# Antibody recognition of a Paenibacillus DUF1871 protein

Target, a DUF1871 family protein from an unclassified Paenibacillus: MNISYDKVEDVINKWDPINLFPLFPPDEYKKEIDFIANFTKKSNDTKEIANYIYVIFTEHFGETVFDKDRDECLTIANSLLE

Starting antibody Fv: VH: EVQLQQSGTVLARPGASVKMSCEASGYTLTSNHMHWLKKRPGQGLEWIGTIFAGDGAASYNQRFKGKAKLTAVTSTSTAYMELSSLTNEDSAVYYCTRNVNNPYPDEIKMYWGQGTTLTVSS VL: DIQMTQTTSSLSASLGDRVTISCRASQDVSGYATWYQQKPDGTVKLLIYYTTDLQSGVPSRFSGSGSGTDYSLTISNLEQEDVANYFCQQSESLPATFGGGTKLEIK

Predicted complex (target, then binder):
């Protein structure tokens, strides 16, 4: 099953790991959603997707703002594959 | 269990500066944002800005740039807002708020401080 | 900035009634509307986000609807605890902006 862009957008925005909503616009995660959606075209391995989520958010927001661990990212990756 | 305790009522003169506080408990301030809102009587709320406590960066409503300065002290889990060059238009109740999003169950919990009343009068 | 307008500033209704509170945005906010309840003691709760999504712990008698520029909050089976000020907020674009509120009273 291919993971749609809309699925990635829904899961990431509901996760809201930086706690931006509802005061910030929905496109604050657009770059991260784009990168994750493209990665899931190349891999459907949950552990690879979880690692990619962790890396992307850590790179884009930094470790002091993005403070979620890899286990939480694995939970998010599982949500994408449902 | 998340609680936001704001500092007490302030009376000030025009032209002065004031610094008010919002102390968070029930979580580490470094892991979350703190939002600041203004409420004047008979008016809607205004978003002032958001402090990103982990790195101390802030995002401001353009209307409040130069008026408000947001800071945080992670060791005491306290966010601060300083208002400068006070005028009668700054008389309001000021709130700090934060939200915790939990994707399982799918919920947003938004917590509000009790408000700090500022009165600016000559 | 996007202006949010609640033209009804106060509303009086009876226990058990169904009431609808309206909010209009000055431009399309694409369903990024949030509703809040402010109790008389000043405490505020988030009720509804993304136009229709009910916050956990909020009674199902609260519902939201709308699209484009027109949004509504509906309270069914009105209860005494629903006496509050209700206001909308948009997050389509920064800065977030809020409606002026509609005070609900029980007669």
């Amino acid at each position: 099953m291919n993971i749609s862009y809309d699925k990635v957008e829904d899961v990431i925005n509901k996760w809201d790991p930086i706690n931006l909503f509802p005061l910030f616009p929905p496109d604050e995660y657009k770059k991260e959603i784009d990168f994750i959606a493209n990665f899931t075209k190349k891999s459907n391995d949950t552990k690879e997707i979880a690692n990619y989520i962790y890396v992307i958010f850590t790179e884009h927001f930094g470790e002091t703002v993005f403070d979620k661990d890899r286990d939480e990212c694995l939970t998010i990756a599982n949500s994408l594959l449902e | 269990e998340v609680q936001l305790q704001q500092s007490g009522t302030v009376l000030a003169r025009p032209g002065a500066s004031v610094k008010m506080s919002c102390e968070a408990s029930g979580y580490t301030l470094t892991s979350n944002h703190m939002h600041w809102l203004k409420k004047r009587p008979g008016q809607g709320l205004e978003w002032i800005g958001t402090i990103f406590a982990g790195d101390g960066a802030a995002s401001y409503n353009q209307r409040f740039k130069g008026k408000a300065k947001l800071t945080a002290v992670t060791s005491t889990s306290t966010a601060y807002m300083e208002l400068s060059s006070l005028t009668n238009e700054d008389s309001a109740v000021y709130y700090c708020t934060r939200n915790v999003n939990n994707p399982y169950p799918d919920e947003i919990k938004m917590y509000w401080g009790q408000g700090t009343t500022l009165t600016v009068s000559s | 900035d996007i202006q949010m307008t609640q033209t009804t500033s106060s509303l009086s209704a009876s226990l058990g009634d169904r009431v609808t509170i309206s909010c209009r945005a000055s431009q399309d906010v694409s369903g990024y509307a949030t509703w809040y309840q402010q109790k008389p003691d000043g405490t505020v709760k988030l009720l509804i986000y993304y136009t229709t999504d009910l916050q956990s712990g909020v009674p199902s008698r609260f519902s939201g609807s709308g699209s484009g520029t027109d949004y509504s909050l509906t309270i069914s089976n009105l209860e005494q605890e629903d006496v509050a000020n209700y206001f909308c907020q948009q997050s389509e674009s920064l800065p977030a902006t809020f409606g002026g509120g509609t005070k609900l009273e029980i007669k």

The site centres on the target's largely hydrophobic Asp16–Pro26 loop, with Thr64 and Val65 from another loop and the helical residues Lys14, Trp15, Glu28 and Thr75. Binder residues are marked HC (heavy chain) or LC (light chain) and numbered sequentially along each chain; unmarked residues belong to the target.

All structures and binding changes are computed, and none is confirmed by measurement. Each step is compared with the parent, the best design so far.

## 1. LC Q89Y

Should the binder carry LC Q89Y, its predicted affinity falls sharply. In the parent, LC Gln89 of CDR-L3 hydrogen-bonds to the Pro22 backbone. The variant yields no reliable pose, but a rigid, bulky tyrosine probably cannot reproduce that bond in the available space. The parent stays.

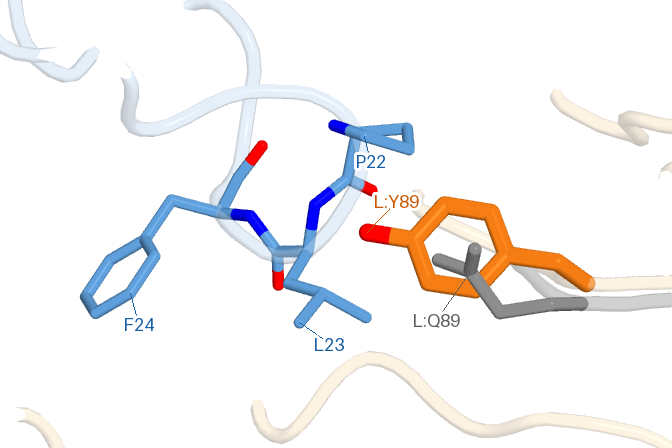
LC Q89Y overlaid on the parent's pose near Pro22, Leu23 and Phe24, with the old side chain gray, the new one orange and target residues blue. In every panel, a dashed line is a polar contact in that particular model; the description keeps to bonds found in a majority of the models.

## 2. HC N101D

Our model estimates that HC N101D changes binding little. HC Asn101 in CDR-H3 hydrogen-bonds to Asp16 and, through its backbone, to Asn19. Aspartate instead forms a salt bridge with Lys68, while HC Pro103 loses contact with Trp15. Gains and losses appear to cancel, and the mutation is not kept.

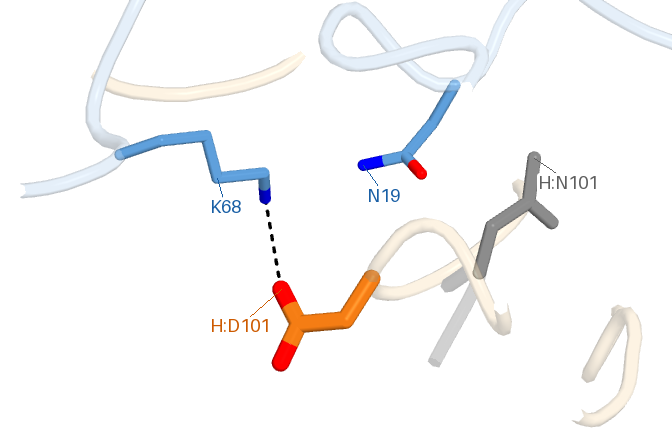
HC N101D near Asn19 and Lys68, with the parent overlaid on the new pose.

## 3. HC D55S, D106G and K109R

With HC D55S, D106G and K109R, predicted engagement is comparable to the parent's. HC Asp55 in CDR-H2 only grazes Thr64 and Val65, and HC Asp106 in CDR-H3 grazes Lys14. Their replacements make no lasting contact, nor does either residue at HC 109. Little seems to be at stake here, and the parent stays.

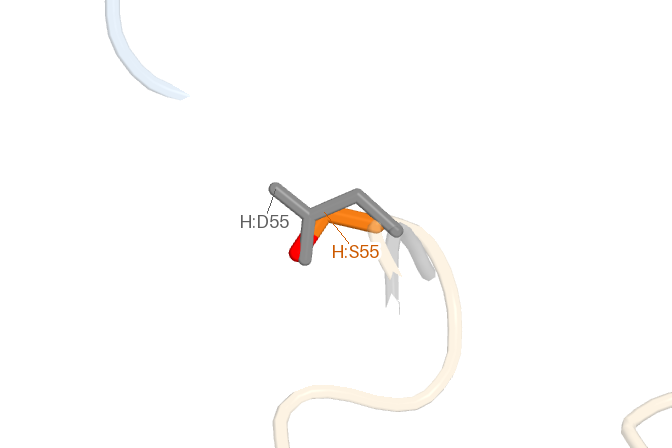
HC D55S, with the parent overlaid on the new pose and no target residue close enough to draw.

## 4. HC N99I

HC N99I is predicted to strengthen binding. HC Asn99 in CDR-H3 rests against Asn19 and hydrogen-bonds to the Phe21 backbone. Isoleucine gives these up to pack against Phe21, Pro22 and Leu23, a nonpolar patch that plausibly suits a hydrocarbon better than an amide. Elsewhere, the HC Gly54 backbone gains a hydrogen bond to Thr64, and HC His33 leaves Asn19. This variant becomes the parent.

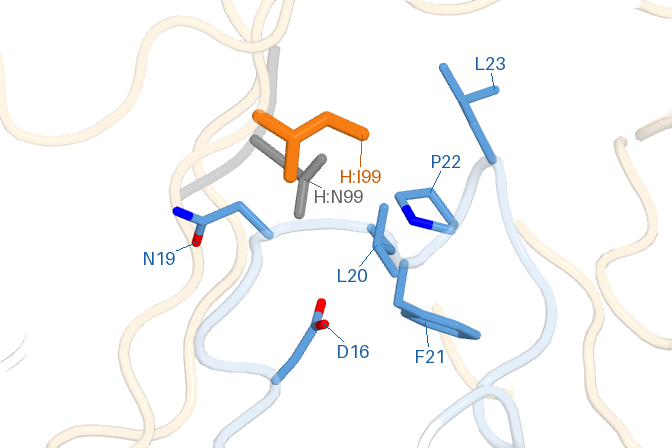
HC N99I beside Asn19, Phe21, Pro22 and Leu23.

## 5. HC T50L, I99W and N101R

Computed affinity following HC T50L, I99W and N101R turns out lower. The mutations enlarge three contacting residues: HC Thr50 on Phe24, HC Ile99 on the nonpolar patch, and HC Asn101 at Asp16, Asn19 and Phe21. Crowding is plausible, but there is no dependable pose and no mutation can be singled out. All are discarded.

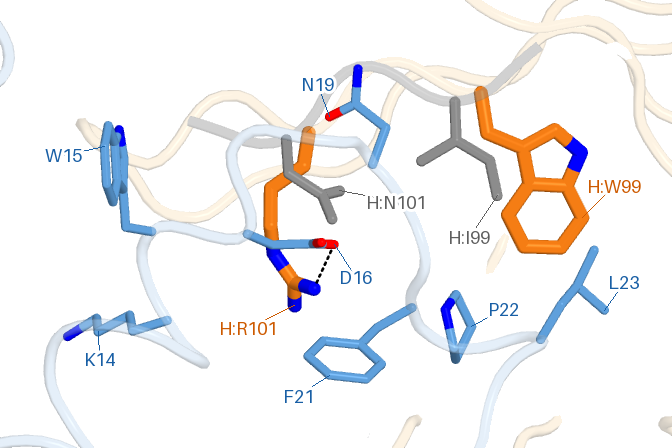
HC N101R and I99W near Asp16, Asn19, Phe21, Pro22 and Leu23.

## 6. LC S91D

Should the binder carry LC S91D, its expected affinity drops steeply. LC Ser91 in CDR-L3 touches Phe21 and hydrogen-bonds to the Pro22 backbone. The variant's pose is uncertain, but aspartate cannot donate a hydrogen bond to a carbonyl and would probably bury a charge beside nonpolar rings. Serine stays.

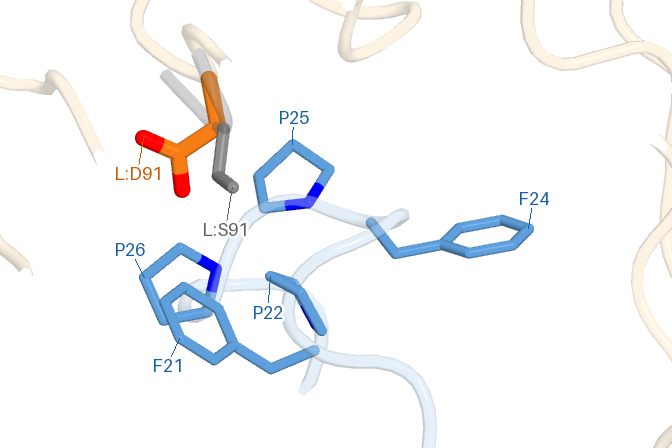
LC S91D overlaid on the parent's pose near Phe21, Pro22 and Phe24.

## 7. HC S31M with LC Q89V and E92I

Our model estimates that HC S31M with LC Q89V and E92I greatly diminishes binding. In the parent, the HC Ser31 backbone in CDR-H1 bonds to Asp67, and LC Glu92 merely brushes Pro25. Valine cannot make the LC Gln89 bond to Pro22, a suspect loss given step 1, though the combined mutations and unresolved pose leave the cause open. None is kept.

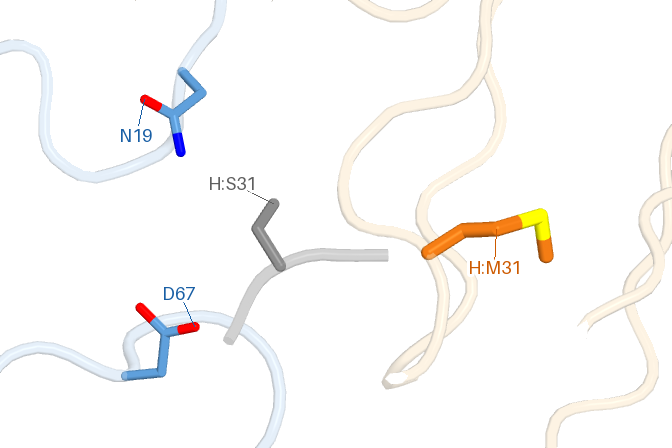
HC S31M overlaid on the parent's pose near Asn19 and Asp67.

## 8. LC E92R

LC E92R leaves predicted engagement comparable to the parent's. Glutamate and arginine alike only skim Pro25, which may explain why reversing the charge at this edge of CDR-L3 matters so little. The parent stays.

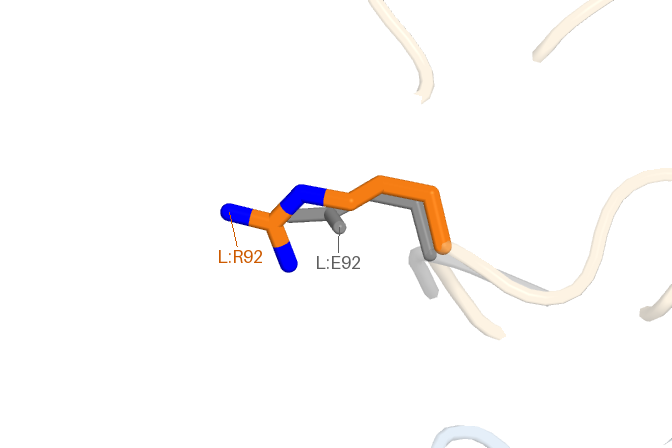
LC E92R, with no target residue close enough to draw.

## 9. HC S31K and H35Y with LC Q89V

HC S31K and H35Y with LC Q89V are predicted to weaken binding severely. Besides altering the residue beside Asp67, this set again removes the glutamine that bonds to Pro22 and enlarges HC His35, which lies against Leu23 and Phe24. Either of the latter changes could disrupt the fit, but no credible pose emerges to show how. The set is dropped.

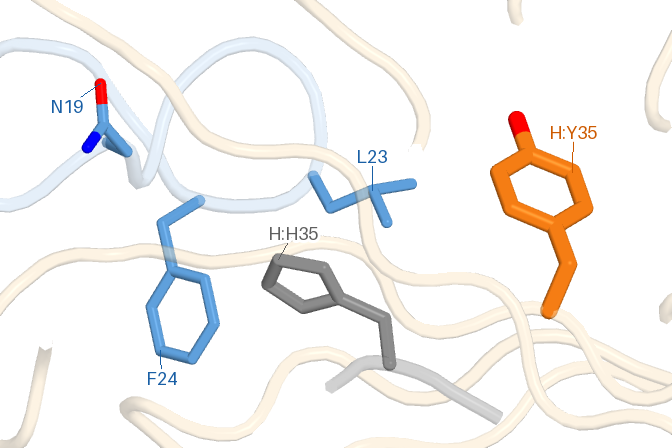
HC H35Y overlaid on the parent's pose near Asn19, Leu23 and Phe24.

## 10. HC S31G and H33Y with LC L94R

Computed affinity following HC S31G, HC H33Y and LC L94R turns out higher. In CDR-H1, HC His33 packs against Ile18 and bonds to its backbone; the longer tyrosine spans Ile18, Asn19 and Val65 and bonds to the Val65 backbone. LC Arg94 in CDR-L3 keeps leucine's packing on Phe24 and Pro25 and adds a salt bridge to Glu28. HC Phe52 also gains Ile18 and Val65.

These additions apparently outweigh the losses, which include backbone hydrogen bonds from HC 31 to Asp67 and HC Gly54 to Thr64. The three mutations share the credit and enter the parent together.

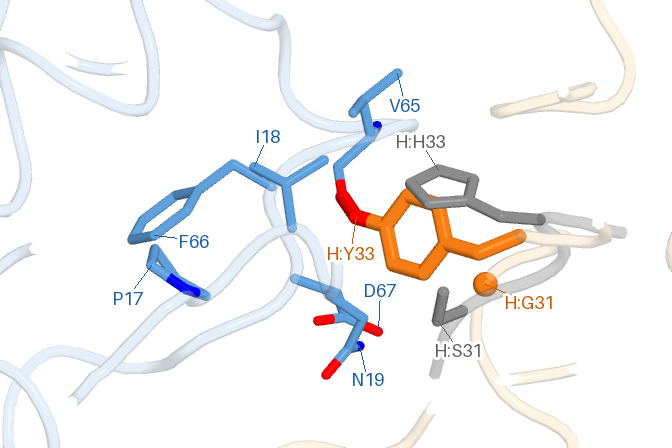
HC H33Y and S31G near Ile18, Asn19, Val65 and Asp67.

## 11. LC A96G

Should the binder carry LC A96G, its predicted affinity falls markedly. The methyl group of LC Ala96 sits against Leu23. Glycine may leave a cavity or loosen CDR-L3, although the pose is too uncertain to tell. Alanine stays.

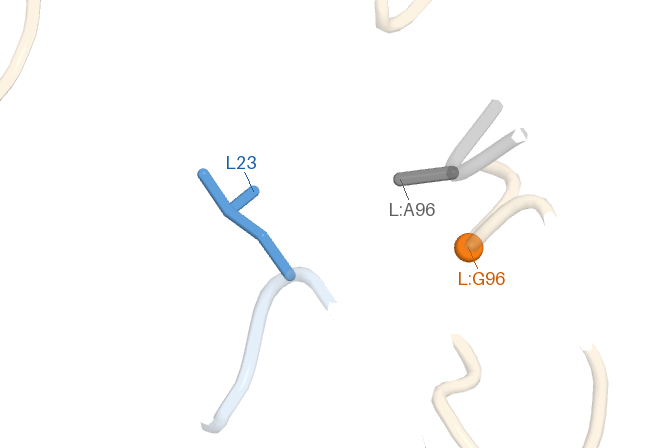
LC A96G beside Leu23.

## 12. HC T30A

Our model estimates that HC T30A diminishes binding. In this parent, HC Thr30 of CDR-H1 hydrogen-bonds to Asp67; alanine has no hydroxyl and only brushes Thr64. HC Phe52 also trades Ile18 and Leu20 for Thr64, and HC Tyr33 loses Asn19, suggesting that the bond helps seat the neighbouring residues. Threonine stays.

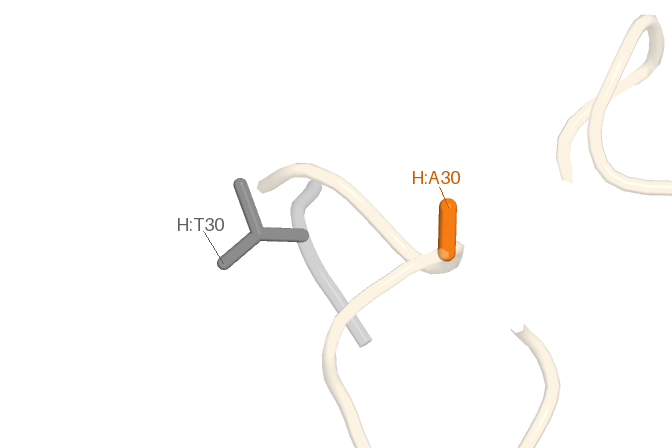
HC T30A, with the parent overlaid on the new pose and no target residue close enough to draw.

## 13. HC F52L and G54H with LC E92R

With HC F52L, HC G54H and LC E92R, predicted engagement improves. In CDR-H2, HC Phe52 covers Ile18, Leu20, Phe24 and Val65, whereas leucine retains only Val65. HC Tyr33 leaves Asn19 and takes over Leu20 and Phe24, perhaps using the vacated space, and HC His35 gains Phe24 as HC Trp47 loses it. HC His54 packs against Thr64, where glycine made no lasting contact.

LC Arg92 stays peripheral and was neutral in step 8, so the HC pair is the likelier cause. All three are carried forward.

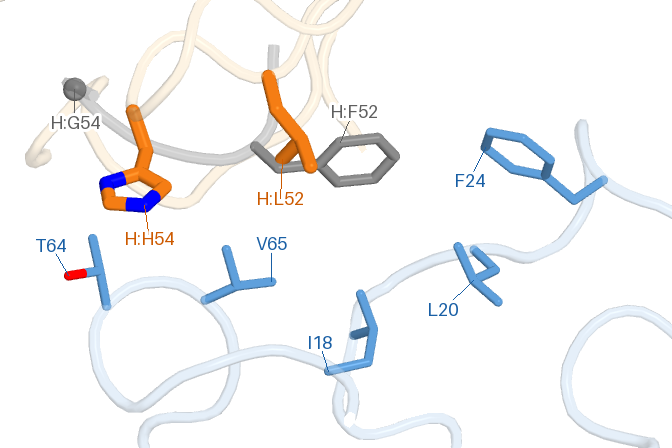
HC F52L and G54H near Ile18, Leu20, Phe24, Thr64 and Val65.

## 14. HC T28N, N32H and N102D

HC T28N, N32H and N102D leave predicted binding essentially unchanged. HC 28 and HC 102 make no persistent contact before or after. HC His32 grazes Asn19, as asparagine did, and also Asp67, apparently too lightly to matter. The parent stays.

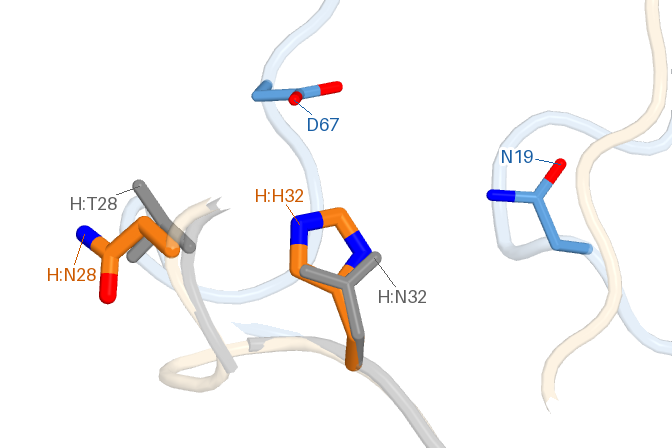
HC N32H and T28N, with Asn19 and Asp67.

## 15. HC T30V, Y33W and P103K

Computed affinity following HC T30V, Y33W and P103K turns out lower. At HC 30, threonine and valine both just brush Thr64. HC Trp33 keeps Leu20 and Phe24 but exchanges packing on Ile18 for a bond to its backbone. HC Lys103 packs against Trp15, which proline only grazed. These contacts do not readily explain the decline, and the mutations are discarded.

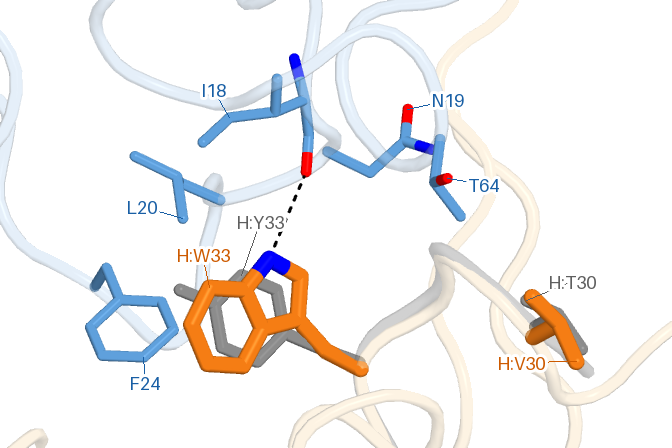
HC Y33W and T30V near Ile18, Leu20, Phe24 and Thr64.

## The resulting design

The best design comes from step 13 and carries HC S31G, H33Y, F52L, G54H and N99I, with LC E92R and L94R. Its modelled interface is well defined, and it is predicted to bind far better than the starting antibody.

Final sequence: VH: EVQLQQSGTVLARPGASVKMSCEASGYTLTGNYMHWLKKRPGQGLEWIGTILAHDGAASYNQRFKGKAKLTAVTSTSTAYMELSSLTNEDSAVYYCTRIVNNPYPDEIKMYWGQGTTLTVSS VL: DIQMTQTTSSLSASLGDRVTISCRASQDVSGYATWYQQKPDGTVKLLIYYTTDLQSGVPSRFSGSGSGTDYSLTISNLEQEDVANYFCQQSRSRPATFGGGTKLEIK

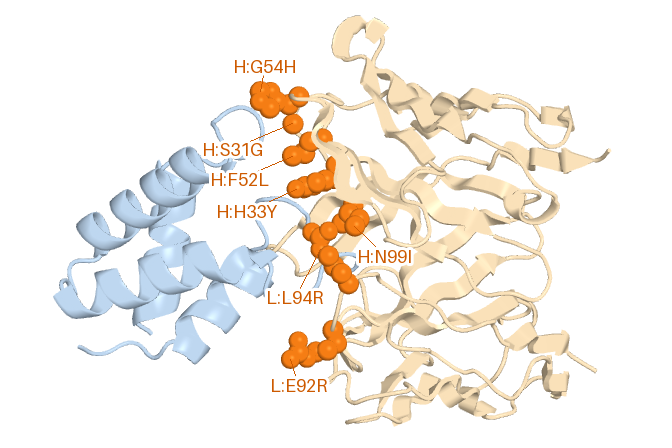
The final complex, with the target pale blue, the binder pale orange and side chains that differ from the start as orange spheres.

## What this target asks of a binder

The predictions favor close nonpolar packing around Phe21–Phe24. Isoleucine at HC 99 is the one individually demonstrated gain, and alanine at LC 96 is preferred to glycine against Leu23. HC His35 and Thr50, with LC Tyr32, Thr34 and Tyr49, line the same loop. They also favor keeping LC Gln89, a hydrogen-bond donor to the Pro22 backbone, and a small, uncharged serine at LC 91.

Around this core, the favored residues were gained in combinations: HC Tyr33 over Ile18, Leu20 and Phe24, HC Leu52 on Val65, HC His54 on Thr64, and LC Arg94 pairing with Glu28. HC 101 accepts asparagine or aspartate, and threonine is preferred to alanine at HC 30.

The predictions argue against bulk at LC 89, negative charge at LC 91, removing the LC 96 methyl, and enlarging several core residues at once. Changing side chains that scarcely reach the target is expected to achieve little.